# Mutating a nanobody against a DUF6968 protein from Polyangium

A tryptophan on a helix marks the binding site of the target, a DUF6968 domain-containing protein from Polyangium (the sequence may cover a single domain). Around it lie other nonpolar side chains, a strand bearing charged residues, and a loop. The binder is a 121-residue nanobody. All structures and binding effects described here are computed, and none is measured.

Target sequence: MLVIAEREYEFVFDDARPSEKVWLRVGAPEEKDASKWVLPFEIIGPGQRRMERVFSAVDAVQSLQWGLQMIALELRSLQSSARGKLHFLDEESLGFDPLNIP

Starting nanobody: QVQLQESGGGLVQAGGSLRLSCAASGTGFTIYLAGWYRQAPGKEREFVAAITRGGSTPYADSVKGRFTISRDNAKNTVYLQMNSLKPEDTAVYYCAVIARKDGDKEYSPYWGQGTQVTVSS

Folding the sequences together gives this model.
């Protein structure tokens, strides 16, 4: 994927082990078919975790709109599954509003 | 492939209640977001309510305190309890989900056919 946005988080574990980096990488929308665009993204860490996904939509704009919302939901899910919290700019925050659906 | 079936729409007097259901059929998928949208004649489709896999439930300002979204994971069904209905709630209500097939990388949106809700004054 052609990376167009990146974000680094600190993942602070619930059990007080040393924190680790988590990376969000978002790719440019890619046309697959006449009415199918995908937004590729990946979430790397903590540890050996790696999530690679695409969000499909009818056009590039919709793939960005819904893809970013899905990314926020997956970051929240990562906190539960890896048992910790994401910190952005030294605050416990994902750095965007995951459920401001228009 | 995910298929959605809506039910529970109809005609109701202002101040009344309805409960919408959306049953998702099929196997081998995970639903990450489920919700309700509505479209009144001559207007754009608007967000009503959603429920996430983690249990968060955002609502549109126009329905807060009157509508409640919920789900039954055992039945793969999402509900919208609509109380204190007003004539301006009259619309076609659409169920929508974002799902991913197990073992696949792709999230896709799926829409129901819609169910009519008519609130008489």

Numbering is sequential along each chain and follows no antibody scheme. In the starting model, the binder's CDR3 loop pairs its backbone with the target strand at V54 and S56, while CDR1, CDR2 and the framework meet target M70, L73, L99 and I101. Each trial mutates one binder residue in the current lead, which is initially the starting nanobody.

## 1. E106D

The E106D variant is predicted to engage the target far less strongly than the current lead. In CDR3, E106 forms a salt bridge with target K36, rests against target V54 and S56, and hydrogen-bonds to the latter. Aspartate keeps the charge but is one methylene shorter, so it may fail to reach these partners. The variant has no reliable modelled pose in which to check this.

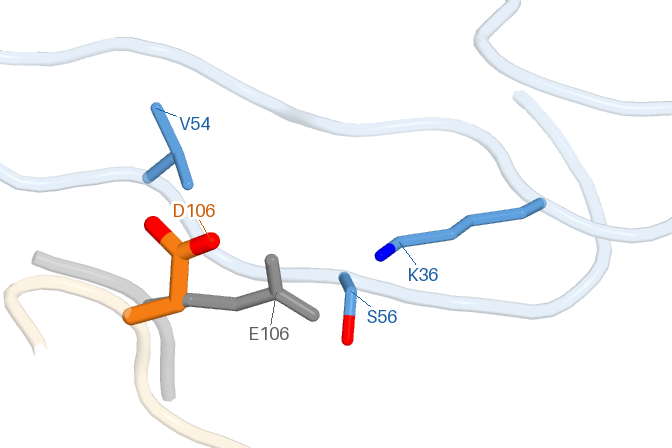
E106D, laid onto the earlier design's pose near target K36, V54 and S56, with the old side chain gray, the new one orange and target residues blue. The close-ups each come from a single predicted structure, whose polar contacts are dashed; some don't hold up in repeat predictions, and the text doesn't count them.

## 2. T52S

T52S probably makes no real difference to predicted affinity. T52, in CDR2, sits against target L73. Serine lacks threonine's methyl group and only grazes that leucine, while binder I98 picks up a contact with target M70. A smaller side chain appears tolerable here, but the lead stays unchanged.

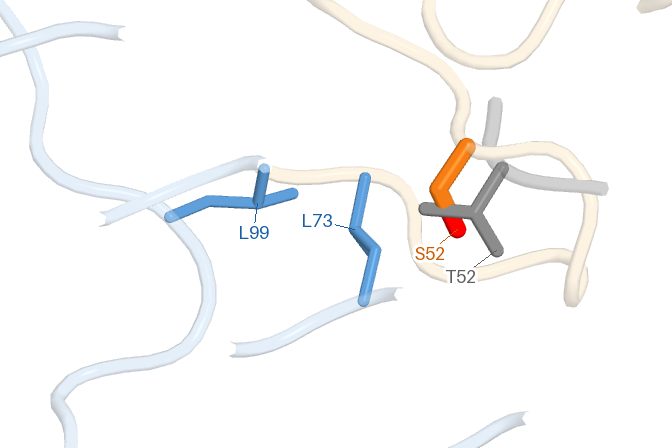
T52S beside target L73 and L99.

## 3. D104N

D104N has essentially no computed effect on binding. Neither the aspartate nor the asparagine at this CDR3 position keeps steady contact with the target, which probably explains why removing the charge matters little. Framework Y37 loses its contact with target I101 at no apparent cost. The mutation is not kept.

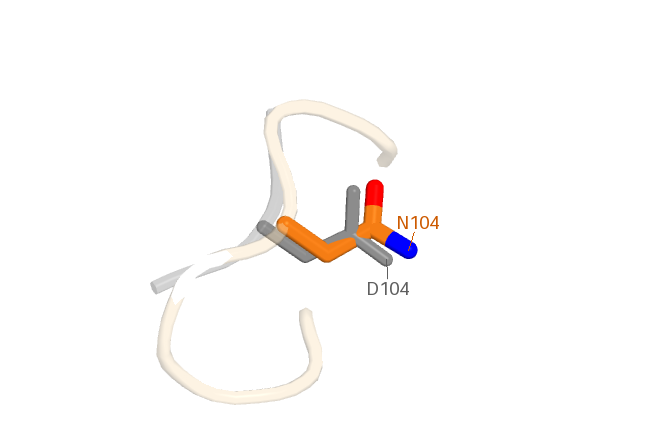
D104N, with no target residue close enough to be drawn.

## 4. K105W

With K105W, the binder is expected to hold the target less strongly than the current lead does. K105, in CDR3, lies along target E52 and R53, forms a salt bridge with E52, and makes a backbone hydrogen bond with target V54. The tryptophan variant cannot be placed with confidence. Its bulky, rigid ring may be hard to accommodate where the two backbones pair.

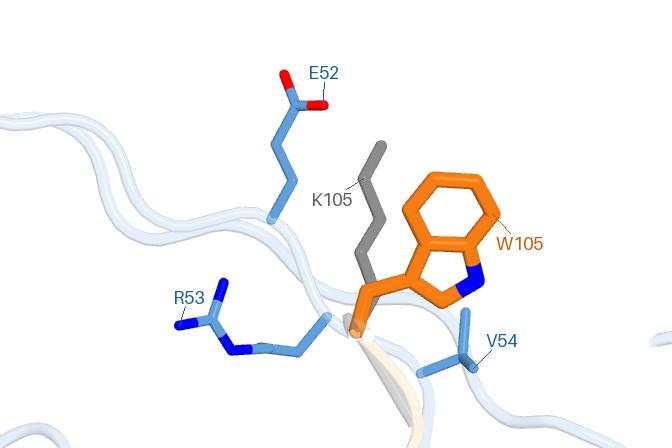
K105W near target E52, R53 and V54.

## 5. S56I

S56I gives a likely gain in predicted affinity. The binder's S56, in CDR2, only brushes target L99, whereas isoleucine lies against target R76. An arginine has a nonpolar stretch below its charged tip, which plausibly offers isoleucine a surface to cover.

Elsewhere, binder L33 gains contact with target W66 and binder I98 with target M70, while binder Y37 loses target I101. The last two shifts also occur in trials with no net effect, so they are unlikely to explain the gain. The S56I variant becomes the current lead.

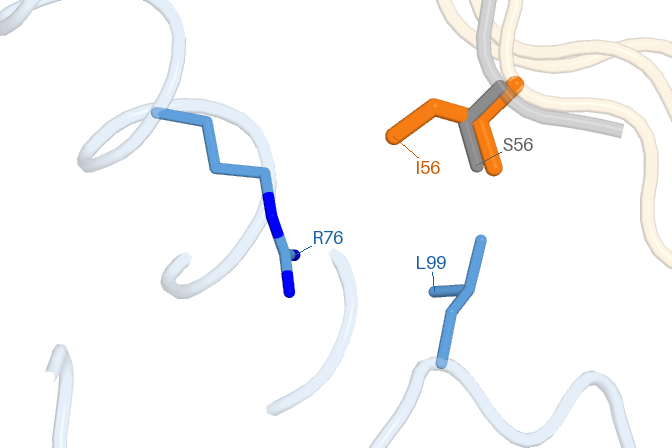
Binder mutation S56I with target R76 and L99.

## 6. E106T

E106T is computed to be unfavorable for binding. Threonine still touches target V54 and S56, but the salt bridge to target K36 and the hydrogen bond to target S56 both disappear. Together with the aspartate result, this suggests that the position needs both the charge and the reach of glutamate.

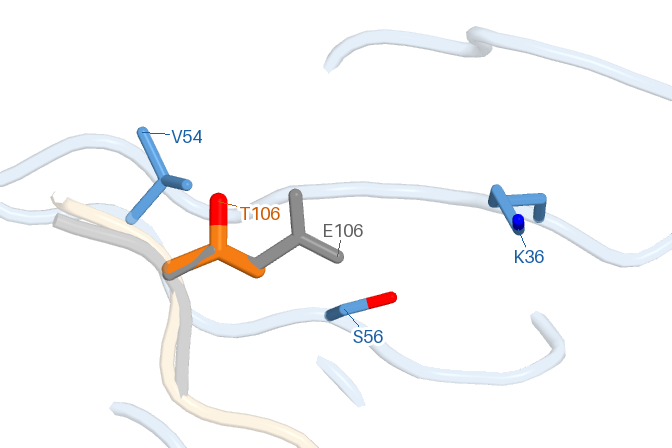
E106T near target K36, V54 and S56.

## 7. T52Y

The T52Y variant binds less strongly than the current lead in the prediction. Tyrosine keeps the contact with target L73 and extends to target L99 and I101, so the contacts alone do not explain the loss. Since serine is tolerated, one possibility is that this space suits a small residue and a ring crowds it.

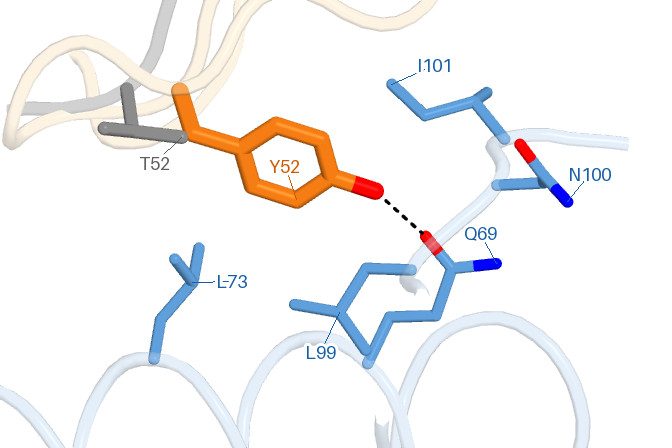
T52Y among target Q69, L73, L99, N100 and I101.

## 8. P109I

For P109I, the prediction is a probable gain in affinity. The CDR3 proline makes only marginal contact with target S56. Isoleucine instead settles against target F55 and W66, the aromatic pair that binder I98 also touches. Covering these rings with a branched hydrocarbon side chain is the likely source of the benefit, even though I98 loses its contact with target M70. P109I is carried forward, and the current lead now contains both S56I and P109I.

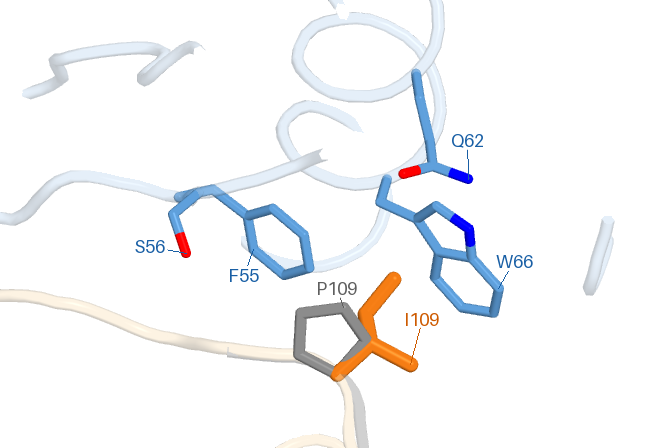
P109I with target F55, S56, Q62 and W66.

## 9. E106V

The modelled effect of E106V on binding is unfavorable. Valine retains contact with target V54 but gives up the salt bridge to target K36 and all interaction with target S56. Nonpolar contact with the strand appears to be a poor substitute for the polar bonds of glutamate.

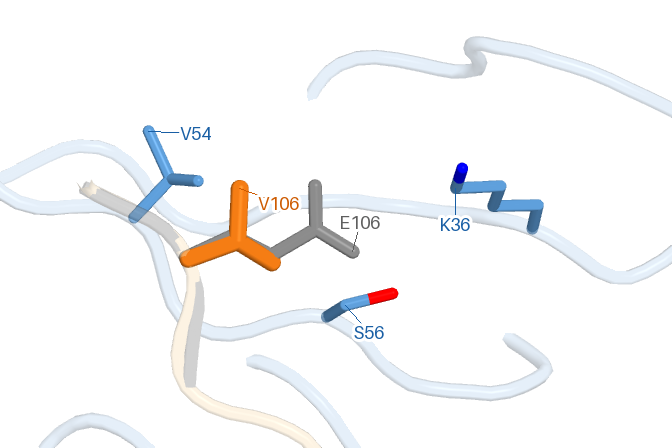
E106V near target K36, V54 and S56.

## 10. R100E

R100E is predicted to weaken the binder's grip relative to the current lead. R100, in CDR3, lies against target R53 despite their like charges. Glutamate might be expected to attract that arginine, but it makes only glancing contact.

Other contacts shift as well. Binder K105 loses its contact and salt bridge with target E52 and sits near the like charge of R53. Binder P58 leaves target L99, and binder Y37 gains target W66. No single change can be blamed, but the contact between the arginines may be worth more than their repulsion costs.

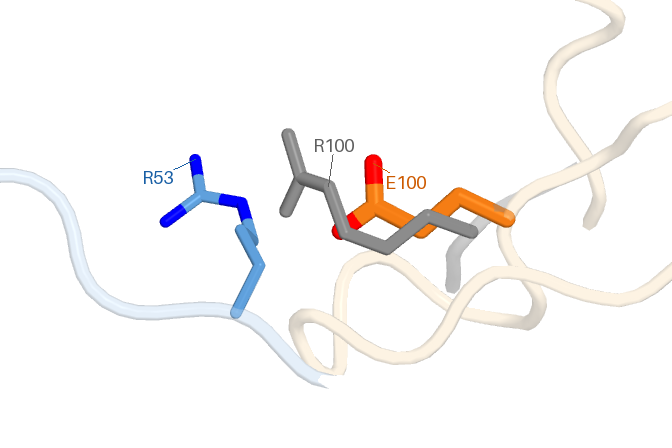
R100E beside target R53.

## 11. A50H

A50H probably lowers affinity, according to the calculation. Alanine at this CDR2 position just skims target I101, and histidine just skims target W66. These faint contacts do not account for the loss, although a larger, polar ring may fit poorly beside such a nonpolar surface.

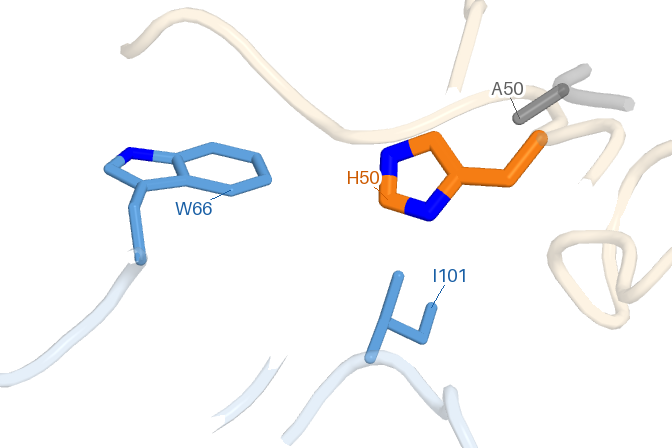
A50H near target W66 and I101.

## 12. T52N

T52N is strongly unfavorable for predicted binding. Asparagine still meets target L73, but binder P58 loses target L99 and binder K105 loses target R53. An amide next to a leucine may lack hydrogen-bond partners, though the contacts do not explain the size of the drop. Across the variants at this position, only the small hydroxyl-bearing residues, threonine and serine, appear to fit.

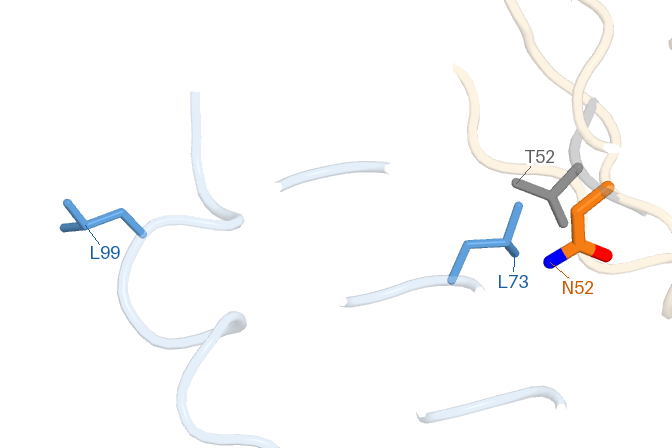
T52N beside target L73 and L99.

## 13. K105V

The K105V variant is expected to engage the target about as strongly as the current lead. Valine preserves the contacts with target E52 and R53 and the backbone hydrogen bond with target V54, losing only the salt bridge. That bridge therefore seems dispensable, and the earlier loss with tryptophan more likely reflects bulk than missing charge. The lead keeps K105.

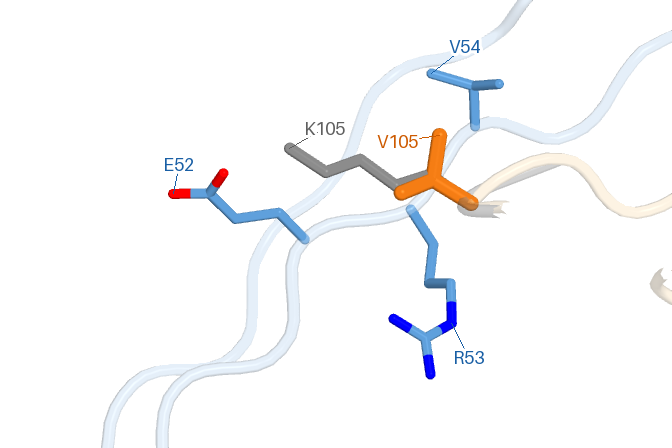
K105V along target E52, R53 and V54.

## 14. Y107R

Y107R most likely causes a large loss in computed affinity. Y107, in CDR3, nestles among target F41, R53, F55, M70 and E74 and hydrogen-bonds to R53 and E74, while its backbone pairs with target V54 and S56. No dependable pose emerges for the arginine variant. A flexible, charged chain is probably a poor replacement for an aromatic ring in this largely nonpolar pocket, even with E74 nearby.

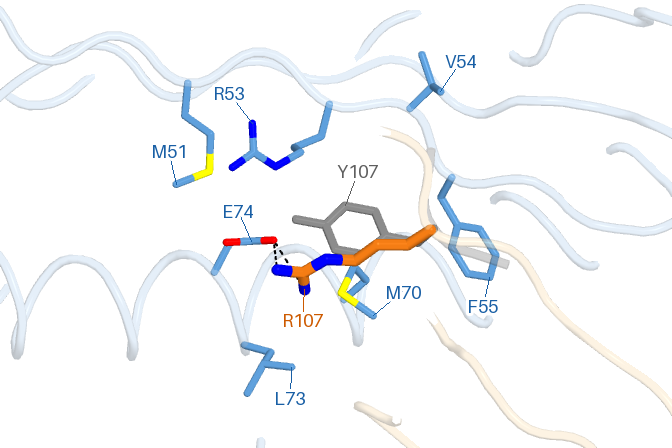
Y107R among target R53, F55, M70 and E74.

## 15. E106I

Predicted binding responds unfavorably to E106I. Like valine, isoleucine touches only target V54 and loses the polar bonds to target K36 and S56. Every replacement tried here lacks either glutamate's length or its charge, which supports a need for both. It remains unexplained why aspartate fares worse than the neutral residues.

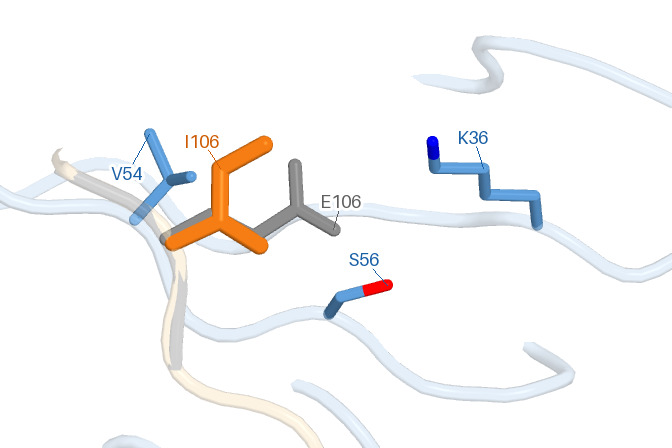
E106I near target K36, V54 and S56.

## 16. Y107H

The Y107H variant is modelled as binding far more weakly than the current lead, and its placement on the target is uncertain. Histidine is aromatic, but it is smaller and more polar than tyrosine. It probably cannot both fill the space by target F41, F55 and M70 and reach the hydrogen-bond partners of the tyrosine.

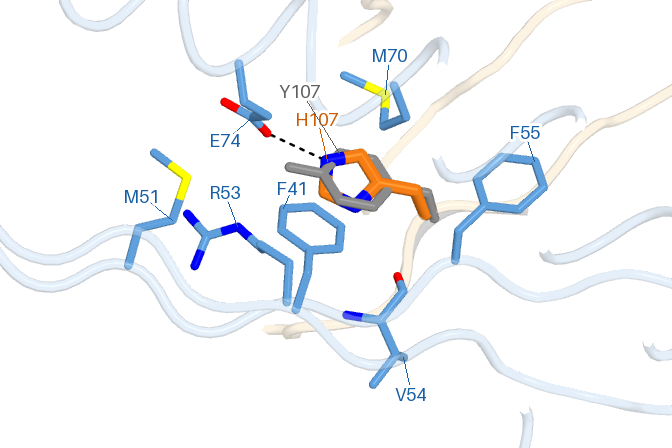
Y107H among target F41, R53, F55, M70 and E74.

## 17. Y107V

For Y107V, the likely result is a large drop in predicted affinity. Valine keeps the backbone pairing with target V54 and S56 and still touches target F55 and M70, but its side chain no longer engages target F41, R53 or E74. Binder Y32 now contacts and hydrogen-bonds to E74, and binder I98 loses F55. Backbone pairing alone thus seems insufficient, and the variants at this position all point to a need for tyrosine's large ring and polar tip.

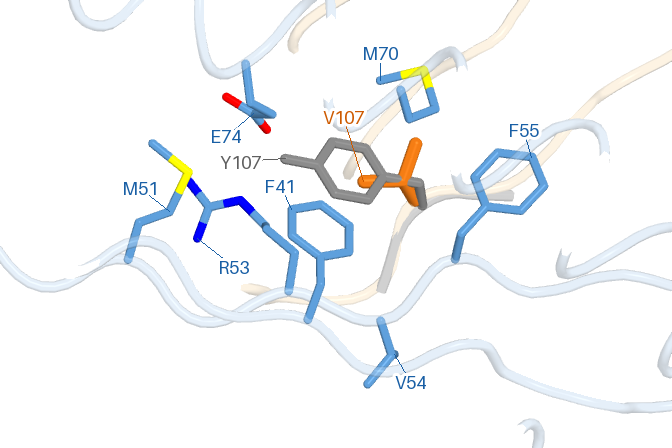
Y107V among target F41, R53, F55, M70 and E74.

## The best design

The best design overall carries S56I and P109I. It is predicted to bind far better than the starting nanobody, with moderate confidence in the modelled interface.

Final nanobody: QVQLQESGGGLVQAGGSLRLSCAASGTGFTIYLAGWYRQAPGKEREFVAAITRGGITPYADSVKGRFTISRDNAKNTVYLQMNSLKPEDTAVYYCAVIARKDGDKEYSIYWGQGTQVTVSS

In this model, binder I109 joins I98 against target F55 and W66, and binder Y37 touches target P102 and hydrogen-bonds to its backbone. The contact between binder I56 and target R76 is no longer evident, so that explanation for the S56I gain remains tentative.

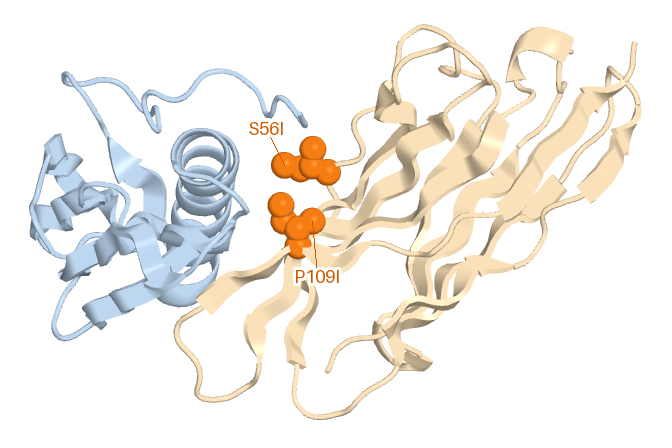
The whole final complex, with the target pale blue, the binder pale orange and the side chains that differ from the start as orange spheres.

## What the target wants from a binder

The predictions favor a CDR3 that pairs with the target strand at V54 and S56 and is anchored by two side chains. One is tyrosine at binder position 107, filling the pocket between target F41, F55 and M70 and bonding to R53 and E74. The other is glutamate at 106, long enough to reach target K36 and S56. Every substitution tried at either position lowers predicted affinity.

Around these anchors, the predictions favor isoleucine at binder position 109, over target F55 and W66, and at binder position 56 in CDR2. Binder position 52 suits threonine or serine, 105 accepts lysine or valine, and 104 accepts aspartate or asparagine. The models argue against tyrosine or asparagine at 52, histidine at 50, tryptophan at 105, and reversing the charge of binder R100, even though it lies beside a target arginine.